The target is a bacterial ester cyclase: MTQLRDFATRYTAAWCSQDAANVQKFFAPSGSLMINGGTSSVGRSAITQAAQGFMTAFPDLKVYMDDLVETQGKILYHWTFEGTHSETGKRVRISGFESWRIGDDGLIAESLGNFDAADLERQIKGANS

The starting antibody Fv, with heavy (HC) and light (LC) chains each numbered sequentially: VH: QVQLVQSGAEVKKPGASVKVSCKASGYTFTNYDLNWMRQAPGQGLEWMGWISPLDGDTTYADKFQGRVTFTLDTSISTAYMELSRLRSDDTAVYYCARNMPTPFVPAASKWGQGTLVTVSS VL: DVVMTQSPLSLPVTLGQPASISCRSSQSLVLSNGLSYLHWYLQKPGQSPQLLIYLASFQFWGVPDRFSGSGSGTDFTLKISRVEAEDVGVYYCMQTFQDPQTFGQGTKLEIK

Computed backbone of the complex, before any changes:
Amino acid sequence: MTQLRDFATRYTAAWCSQDAANVQKFFAPSGSLMINGGTSSVGRSAITQAAQGFMTAFPDLKVYMDDLVETQGKILYHWTFEGTHSETGKRVRISGFESWRIGDDGLIAESLGNFDAADLERQIKGANS
Amino acid sequence: QVQLVQSGAEVKKPGASVKVSCKASGYTFTNYDLNWMRQAPGQGLEWMGWISPLDGDTTYADKFQGRVTFTLDTSISTAYMELSRLRSDDTAVYYCARNMPTPFVPAASKWGQGTLVTVSS
Amino acid sequence: DVVMTQSPLSLPVTLGQPASISCRSSQSLVLSNGLSYLHWYLQKPGQSPQLLIYLASFQFWGVPDRFSGSGSGTDFTLKISRVEAEDVGVYYCMQTFQDPQTFGQGTKLEIK
């Protein structure tokens, strides 16, 4: 738990670093990231591209680790992120989780990310009053 | 202000090649995927493929595989589309288009002004 | 390839009245995330296409509120609540669910 919590803390810091290449280091070389059941990013290059997409959309992206739960051979990494959208200038705040499978090398072999994508898009546009 | 400025109109003979440029400004070129589309006169839009300036990865629509090449010059924020073995039915306006700044929405939101390529004998 | 079929292909509309354009795909455009990868574009005369609606129902920023999208899976609709003169042009639906990405045939909207 202490080693896992340290790993998650460093992972969180990587997402805050404004450098997408820092995120892929937490994944196994053949590791994968799937966001909201979409196309899986397989391998470190594809994972860097996925992380770059978030950092491009939110150049001031900050991520917070809300909780870390170990259950039935999986780790649930609960997070909140906030940032300012690069084109609309709207502040967003969204929460979600990643379900991790950690391999024998101590790195993420598979991450299944989940958040309310429709809510994120509503916040990017902003409320029209 | 984000802009995609394309090269000027071209007239080509069948069997020739054409290379259309797309110069980006107002944003970080390597952060966004670029699409290429075309539109024959009086016709609808057709997707040709995309390129990632981050790693140079490309996808070509099967129809154009073997005749089209997408390239980049990141030092001048410019993308290129080269179409070879031109036919008269390649006469079209060619567009470059940048995707939205979201990682899961592959929809183009910013389009160049278009480049007319006319293929005639 | 995913075939996108628009209806109608020609749409004359009286200024200030509503307009509706239908788009149907030959297969479902829904990923397991529940989102439909269907987008709507307007190409005004002599201009490049502009994005109006993405993911079936999300209005692109800066697009007037009179434009709305609905539908899921294979059946989609673009609505204009009150047509203005600047709305003239050709409307395209586009899918980005599967390569090759494909457009509908276009719906030409005209005032009258």

Every structure, gain, loss and tie described here is a computational estimate, not a measurement.

## Round 1: HC 52 and 55

Should we expect HC Ser52→Asp with HC Asp55→Gln to leave binding intact, or change it?

Prediction: Change it, much for the worse.

In the starting design, HC Ser52 grazes target Gln49 and HC Asp55 hydrogen-bonds to it. The variant cannot be placed reliably on the target, so contacts cannot show which substitution does the harm.

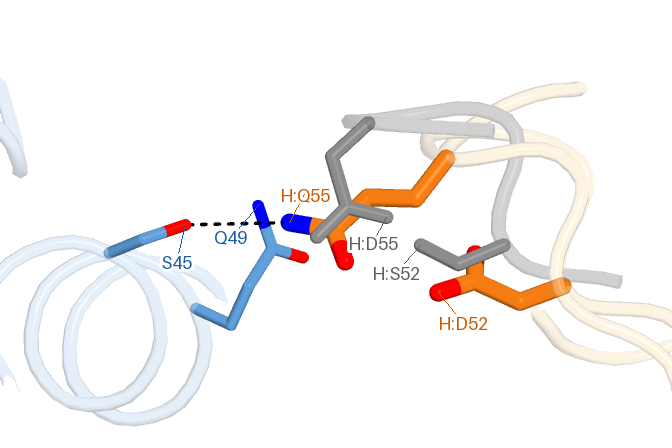
HC Ser52→Asp and HC Asp55→Gln beside target Ser45 and Gln49, with old side chains gray, new ones orange and target residues blue. Throughout, dashed lines are the polar contacts of just the one model drawn; the description keeps to bonds found in a majority of the models.

## Round 2: HC 31 and LC 58

What is the net effect of HC Asn31→His with LC Phe58→Tyr?

Prediction: A large net loss in binding.

Beforehand, HC Asn31 rests against target Thr56, and LC Phe58 against target Ala118 and Glu121. With both replaced, the binding arrangement is too uncertain to interpret.

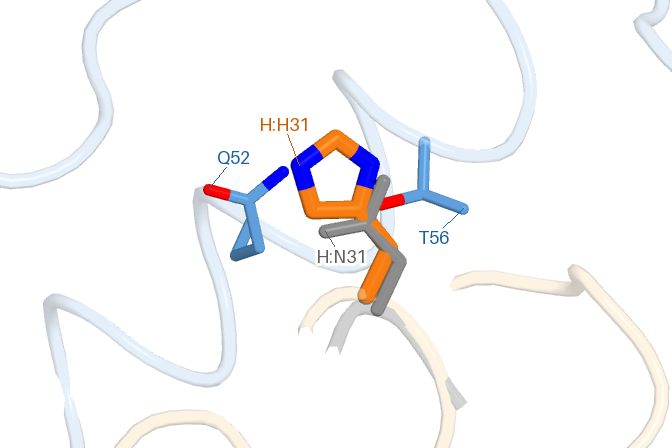
HC Asn31→His beside target Gln52 and Thr56.

## Round 3: LC 58

What happens to binding if we go with LC Phe58→Tyr alone?

Prediction: It gets much weaker.

Tyrosine adds only a hydroxyl to the ring that meets target Ala118 and Glu121. In the starting design, that is enough to leave no dependable model of the complex, and the structural cause remains open.

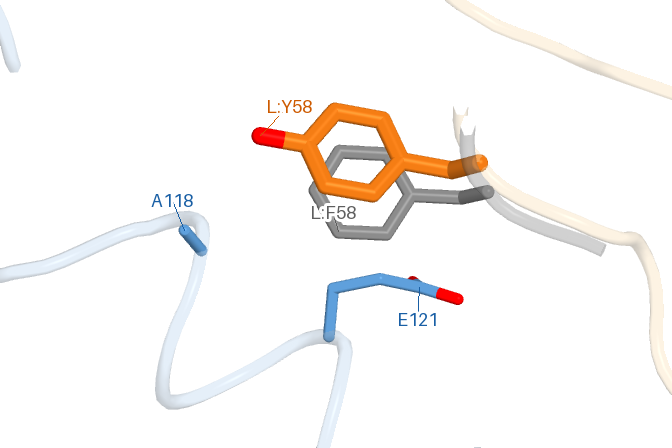
LC Phe58→Tyr beside target Ala118 and Glu121.

## Round 4: LC 35 and 61

Is LC Leu35→Phe with LC Trp61→Lys an improvement over the running best?

Prediction: No, it is a long step backward.

LC Leu35 only brushes target Ala117, whereas LC Trp61 lies against target His85, Glu87, Thr88 and Ile124 and hydrogen-bonds to that glutamate. Losing the broad ring could be costly, but the substitutions come together and the variant's placement is uncertain.

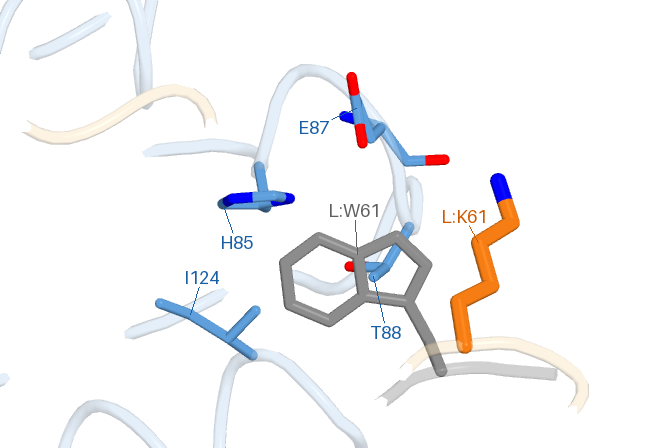
LC Trp61→Lys, laid onto the earlier design's pose, beside target His85, Glu87, Thr88 and Ile124.

## Round 5: HC 55

True or false: the HC Asp55→Val variant binds less tightly than the running best.

Prediction: False; it binds far more tightly and becomes the running best.

This CDR-H2 position trades a hydrogen bond to target Gln49 for packing against it, while HC Phe104 loses contact with target Leu120. Stripping water from a carboxylate is expensive, so a small nonpolar side chain may suit this neutral neighbor better.

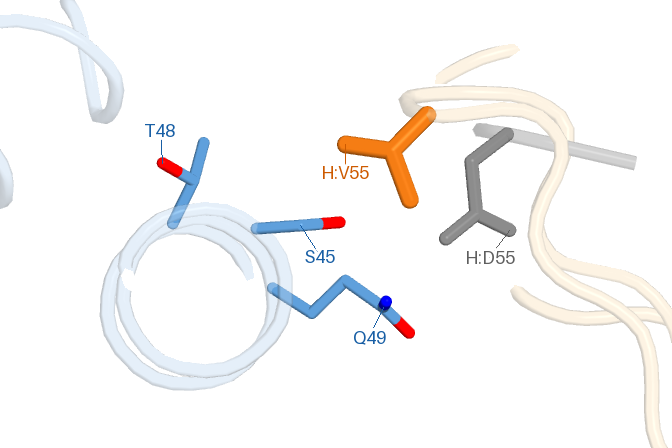
HC Asp55→Val beside target Ser45, Thr48 and Gln49.

## Round 6: HC 31 and 103

Does HC Asn31→His with HC Pro103→Ala strengthen or weaken the complex?

Prediction: It does neither, and the running best stands.

HC His31 touches target Gln52 and Thr56 but lacks the hydrogen bonds asparagine makes to them in the running best. HC Ala103 keeps proline's contact with target Phe54 but not Ala57. A new hydrogen bond from LC Gln59 to target Lys125 may offset these losses.

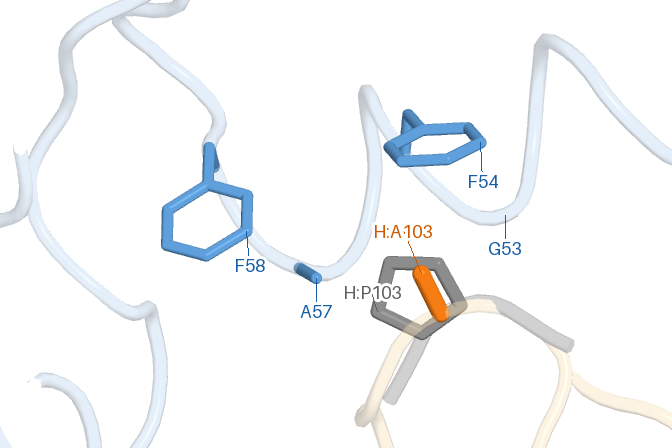
HC Pro103→Ala beside target Gly53, Phe54, Ala57 and Phe58.

## Round 7: HC 31 and 102

Should we expect HC Asn31→His with HC Thr102→His to leave binding intact, or change it?

Prediction: Change it, much for the better. Both substitutions join the running best.

In CDR-H3, HC Thr102 hardly reaches target Glu121, while the longer histidine packs against it and supplies a hydrogen bond. HC His31 keeps the backbone hydrogen bond to target Thr56 and swaps a hydrogen bond to target Gln52 for packing. A new partner for the glutamate plausibly explains the gain, though neither substitution is tested alone.

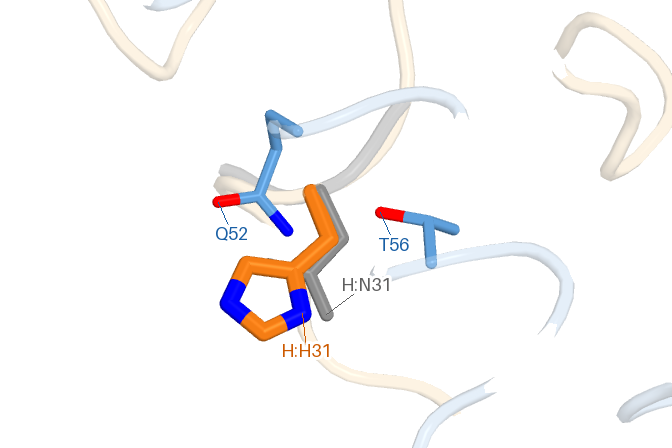
HC Asn31→His beside target Gln52 and Thr56.

## Round 8: HC 101

What is the net effect of giving the running best HC Pro101→Tyr?

Prediction: A large net loss in binding.

Tyrosine retains the backbone hydrogen bond to target His85 and contact with Glu87, but loses proline's packing against that histidine. The salt bridge from HC Arg98 to target Glu87 also disappears, as does HC His31's bond to target Thr56. Proline's compact, rigid ring may hold CDR-H3 in a shape that supports its neighbors.

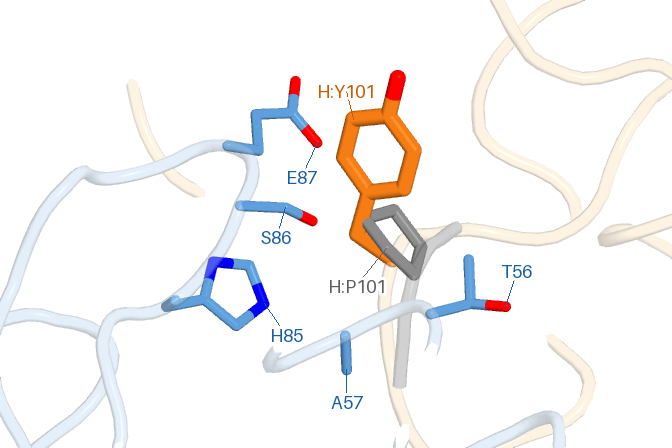
HC Pro101→Tyr beside target Thr56, Ala57, His85, Ser86 and Glu87.

## Round 9: HC 57

What happens to binding if we go with HC Asp57→Glu?

Prediction: It is roughly unchanged, and aspartate stays.

Both side chains hydrogen-bond to target Gln49. Glutamate offers the same carboxylate on a longer arm, which this CDR-H2 position apparently accommodates without benefit.

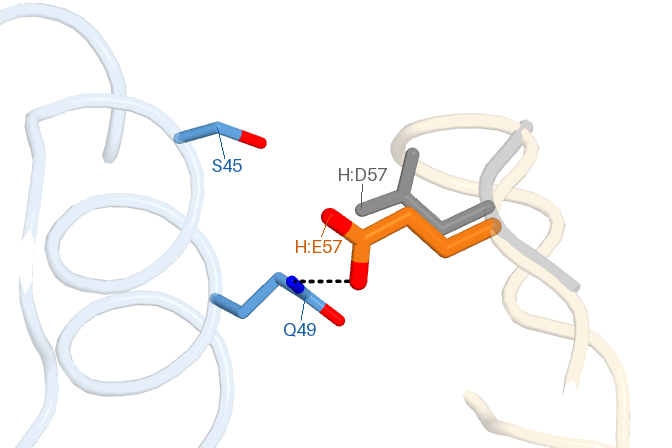
HC Asp57→Glu beside target Ser45 and Gln49.

## Round 10: HC 103

Is HC Pro103→Val an improvement over the running best?

Prediction: No, it is a step backward.

Proline nestles against target Phe54, Ala57 and Phe58. Valine keeps only the first, although HC Phe104 gains contact with target Ala117. Since valine is also nonpolar, shape seems to matter more here than hydrophobicity alone.

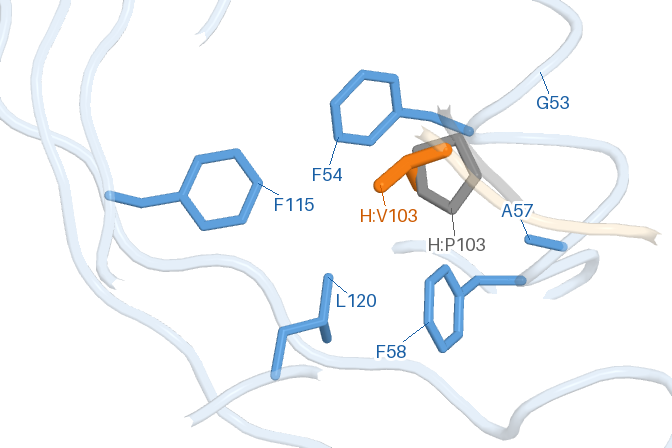
HC Pro103→Val beside target Phe54, Ala57, Phe58 and Phe115.

## Round 11: HC 32 and 101

True or false: the variant with HC Tyr32→Trp and HC Pro101→Leu binds less tightly than the running best.

Prediction: True, far less tightly.

HC Trp32 meets target Thr56 as tyrosine does. HC Leu101 keeps proline's contacts and adds target Thr56, Ala57 and Ser86. Yet HC His31 loses its bond to target Thr56, and HC Pro103 loses target Ala57. Both losses also occur in round 8, suggesting that replacing this proline disturbs its neighbors, though tryptophan may contribute.

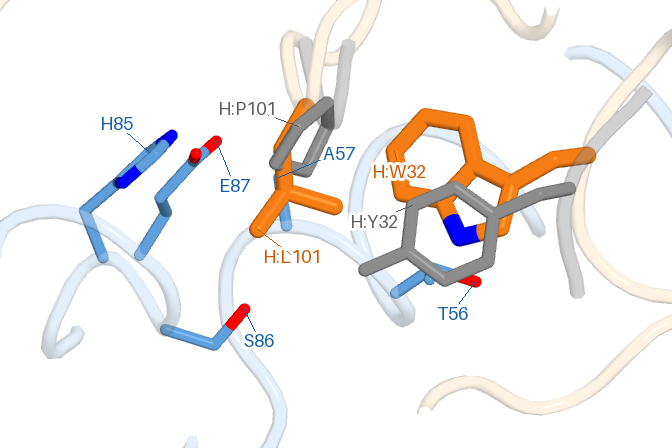
HC Tyr32→Trp and HC Pro101→Leu beside target Thr56, Ala57, His85, Ser86 and Glu87.

## Round 12: HC 33 and LC 58

Does HC Asp33→Ile with LC Phe58→Tyr strengthen or weaken the complex?

Prediction: It strengthens it, and both enter the running best.

In CDR-H1, isoleucine packs against target Gln49, which aspartate only skims. HC Val55 shifts to target Thr48, and HC Asp57 gives up its bond to target Gln49. LC Tyr58 keeps contact with target Glu121 but not Ala118.

Replacing another acid with a nonpolar side chain may help, as in round 5. The tyrosine is harmful alone in round 3, but the surrounding design has since changed, so its contribution here is unknown.

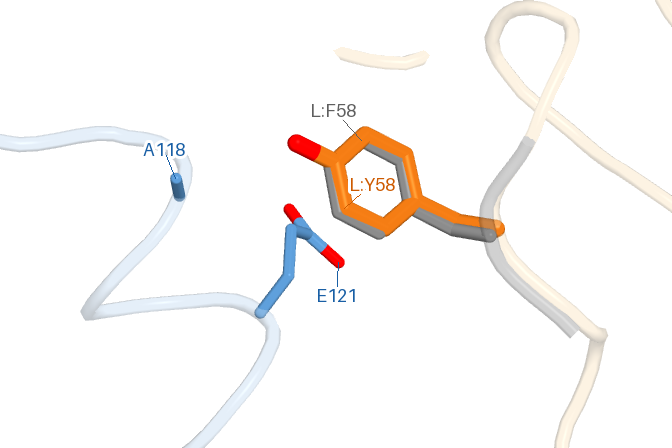
LC Phe58→Tyr beside target Ala118 and Glu121.

## Round 13: LC 59

Should we expect LC Gln59→Tyr to leave binding intact, or change it?

Prediction: Leave it intact. Glutamine stays.

The ring leans on target Lys125, which glutamine scarcely reaches, and LC Tyr54 gains a hydrogen bond to the same lysine. Lysine is flexible and usually well hydrated, which may be why these additions bring little.

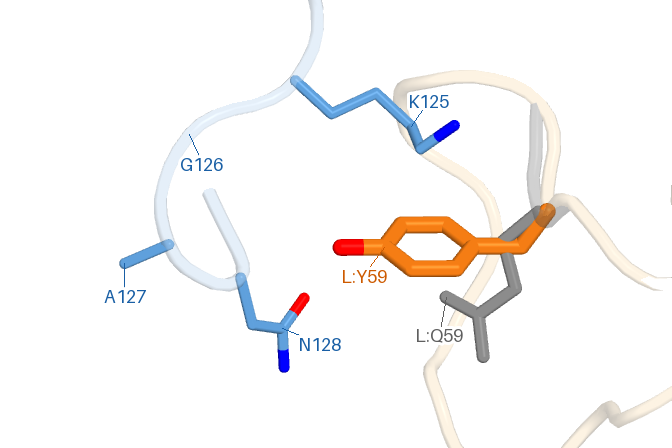
LC Gln59→Tyr beside target Lys125, Gly126, Ala127 and Asn128.

## Round 14: HC 102 and 103

What is the net effect of HC His102→Val with HC Pro103→Tyr?

Prediction: A large net loss in binding.

Valine cannot make histidine's hydrogen bond to target Glu121 and has only glancing contacts. Tyrosine keeps target Phe54 but exchanges Ala57 and Phe58 for Ile35 and Phe115, while HC Phe104 loses target Phe115. The missing bond, crowding by the larger ring, or both could be responsible.

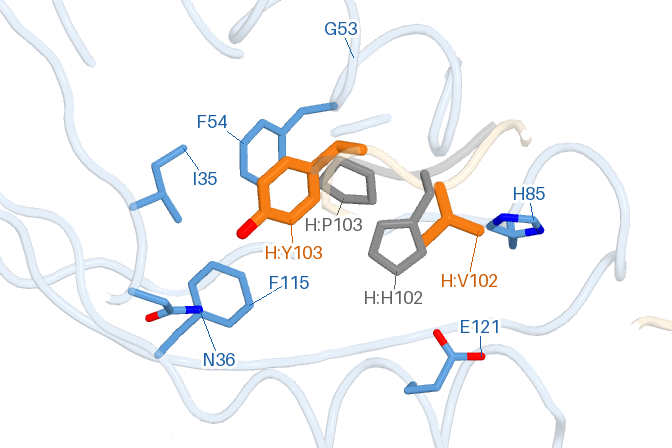
HC His102→Val and HC Pro103→Tyr beside target Ile35, Phe54, His85, Phe115 and Glu121.

## Round 15: LC 33

What happens to binding if we go with LC Asn33→Asp?

Prediction: Little changes, and asparagine stays.

The similarly sized aspartate keeps this CDR-L1 position against target Asn36 and trades Gly37 for Ala117. HC Phe104 gains target Ala117 and Leu120, while HC Pro101 and LC Tyr54 lose some packing. The shifts may roughly cancel.

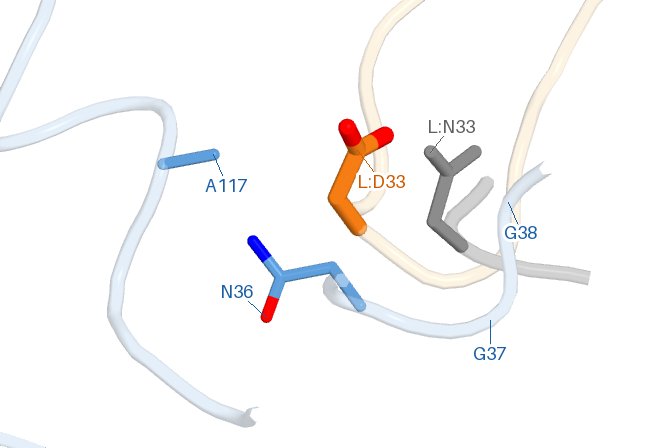
LC Asn33→Asp beside target Asn36, Gly37, Gly38 and Ala117.

## The resulting design

The overall best comes from round 12 and is predicted to bind far better than the start. It carries HC Asn31→His, HC Asp33→Ile, HC Asp55→Val, HC Thr102→His and LC Phe58→Tyr.

Its sequence: VH: QVQLVQSGAEVKKPGASVKVSCKASGYTFTHYILNWMRQAPGQGLEWMGWISPLVGDTTYADKFQGRVTFTLDTSISTAYMELSRLRSDDTAVYYCARNMPHPFVPAASKWGQGTLVTVSS VL: DVVMTQSPLSLPVTLGQPASISCRSSQSLVLSNGLSYLHWYLQKPGQSPQLLIYLASYQFWGVPDRFSGSGSGTDFTLKISRVEAEDVGVYYCMQTFQDPQTFGQGTKLEIK

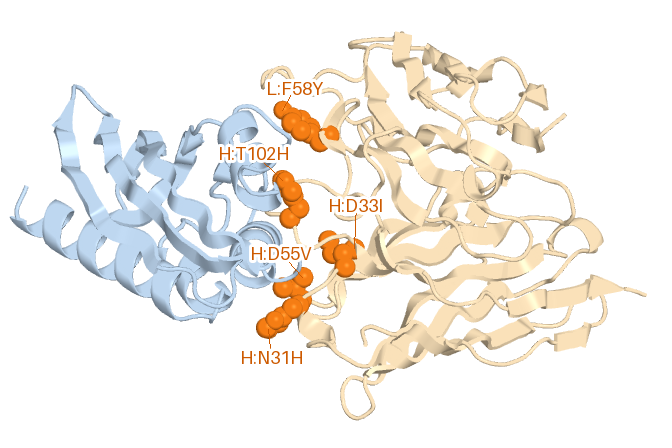
The final complex, with the target pale blue, the binder pale orange and side chains that differ from the start as orange spheres.

## What this target wants

Along the target helix bearing Thr48 and Gln49, the predictions favor branched nonpolar side chains over aspartate: valine at HC 55 and, less certainly, isoleucine at HC 33. In CDR-H3, they favor proline at HC 101 against target His85 and Glu87, and proline at HC 103 against target Phe54, Ala57 and Phe58, although alanine at HC 103 is tolerated in one pairing. Between the prolines, a hydrogen-bonding histidine appears to suit target Glu121.

The best model also retains HC Arg98's salt bridge to target Glu87, LC Trp61's broad contact with the same loop, HC Phe104 against target Phe115, and HC His31's backbone bond to target Thr56.

The predictions disfavor bulky replacements for either proline, and variants lacking LC Trp61 or HC Ser52 fare poorly, though only in paired substitutions. Tyrosine at LC 58 calls for caution outside the combination in which it is kept. Extra contacts alone do not ensure better predicted binding, especially when neighboring residues lose theirs.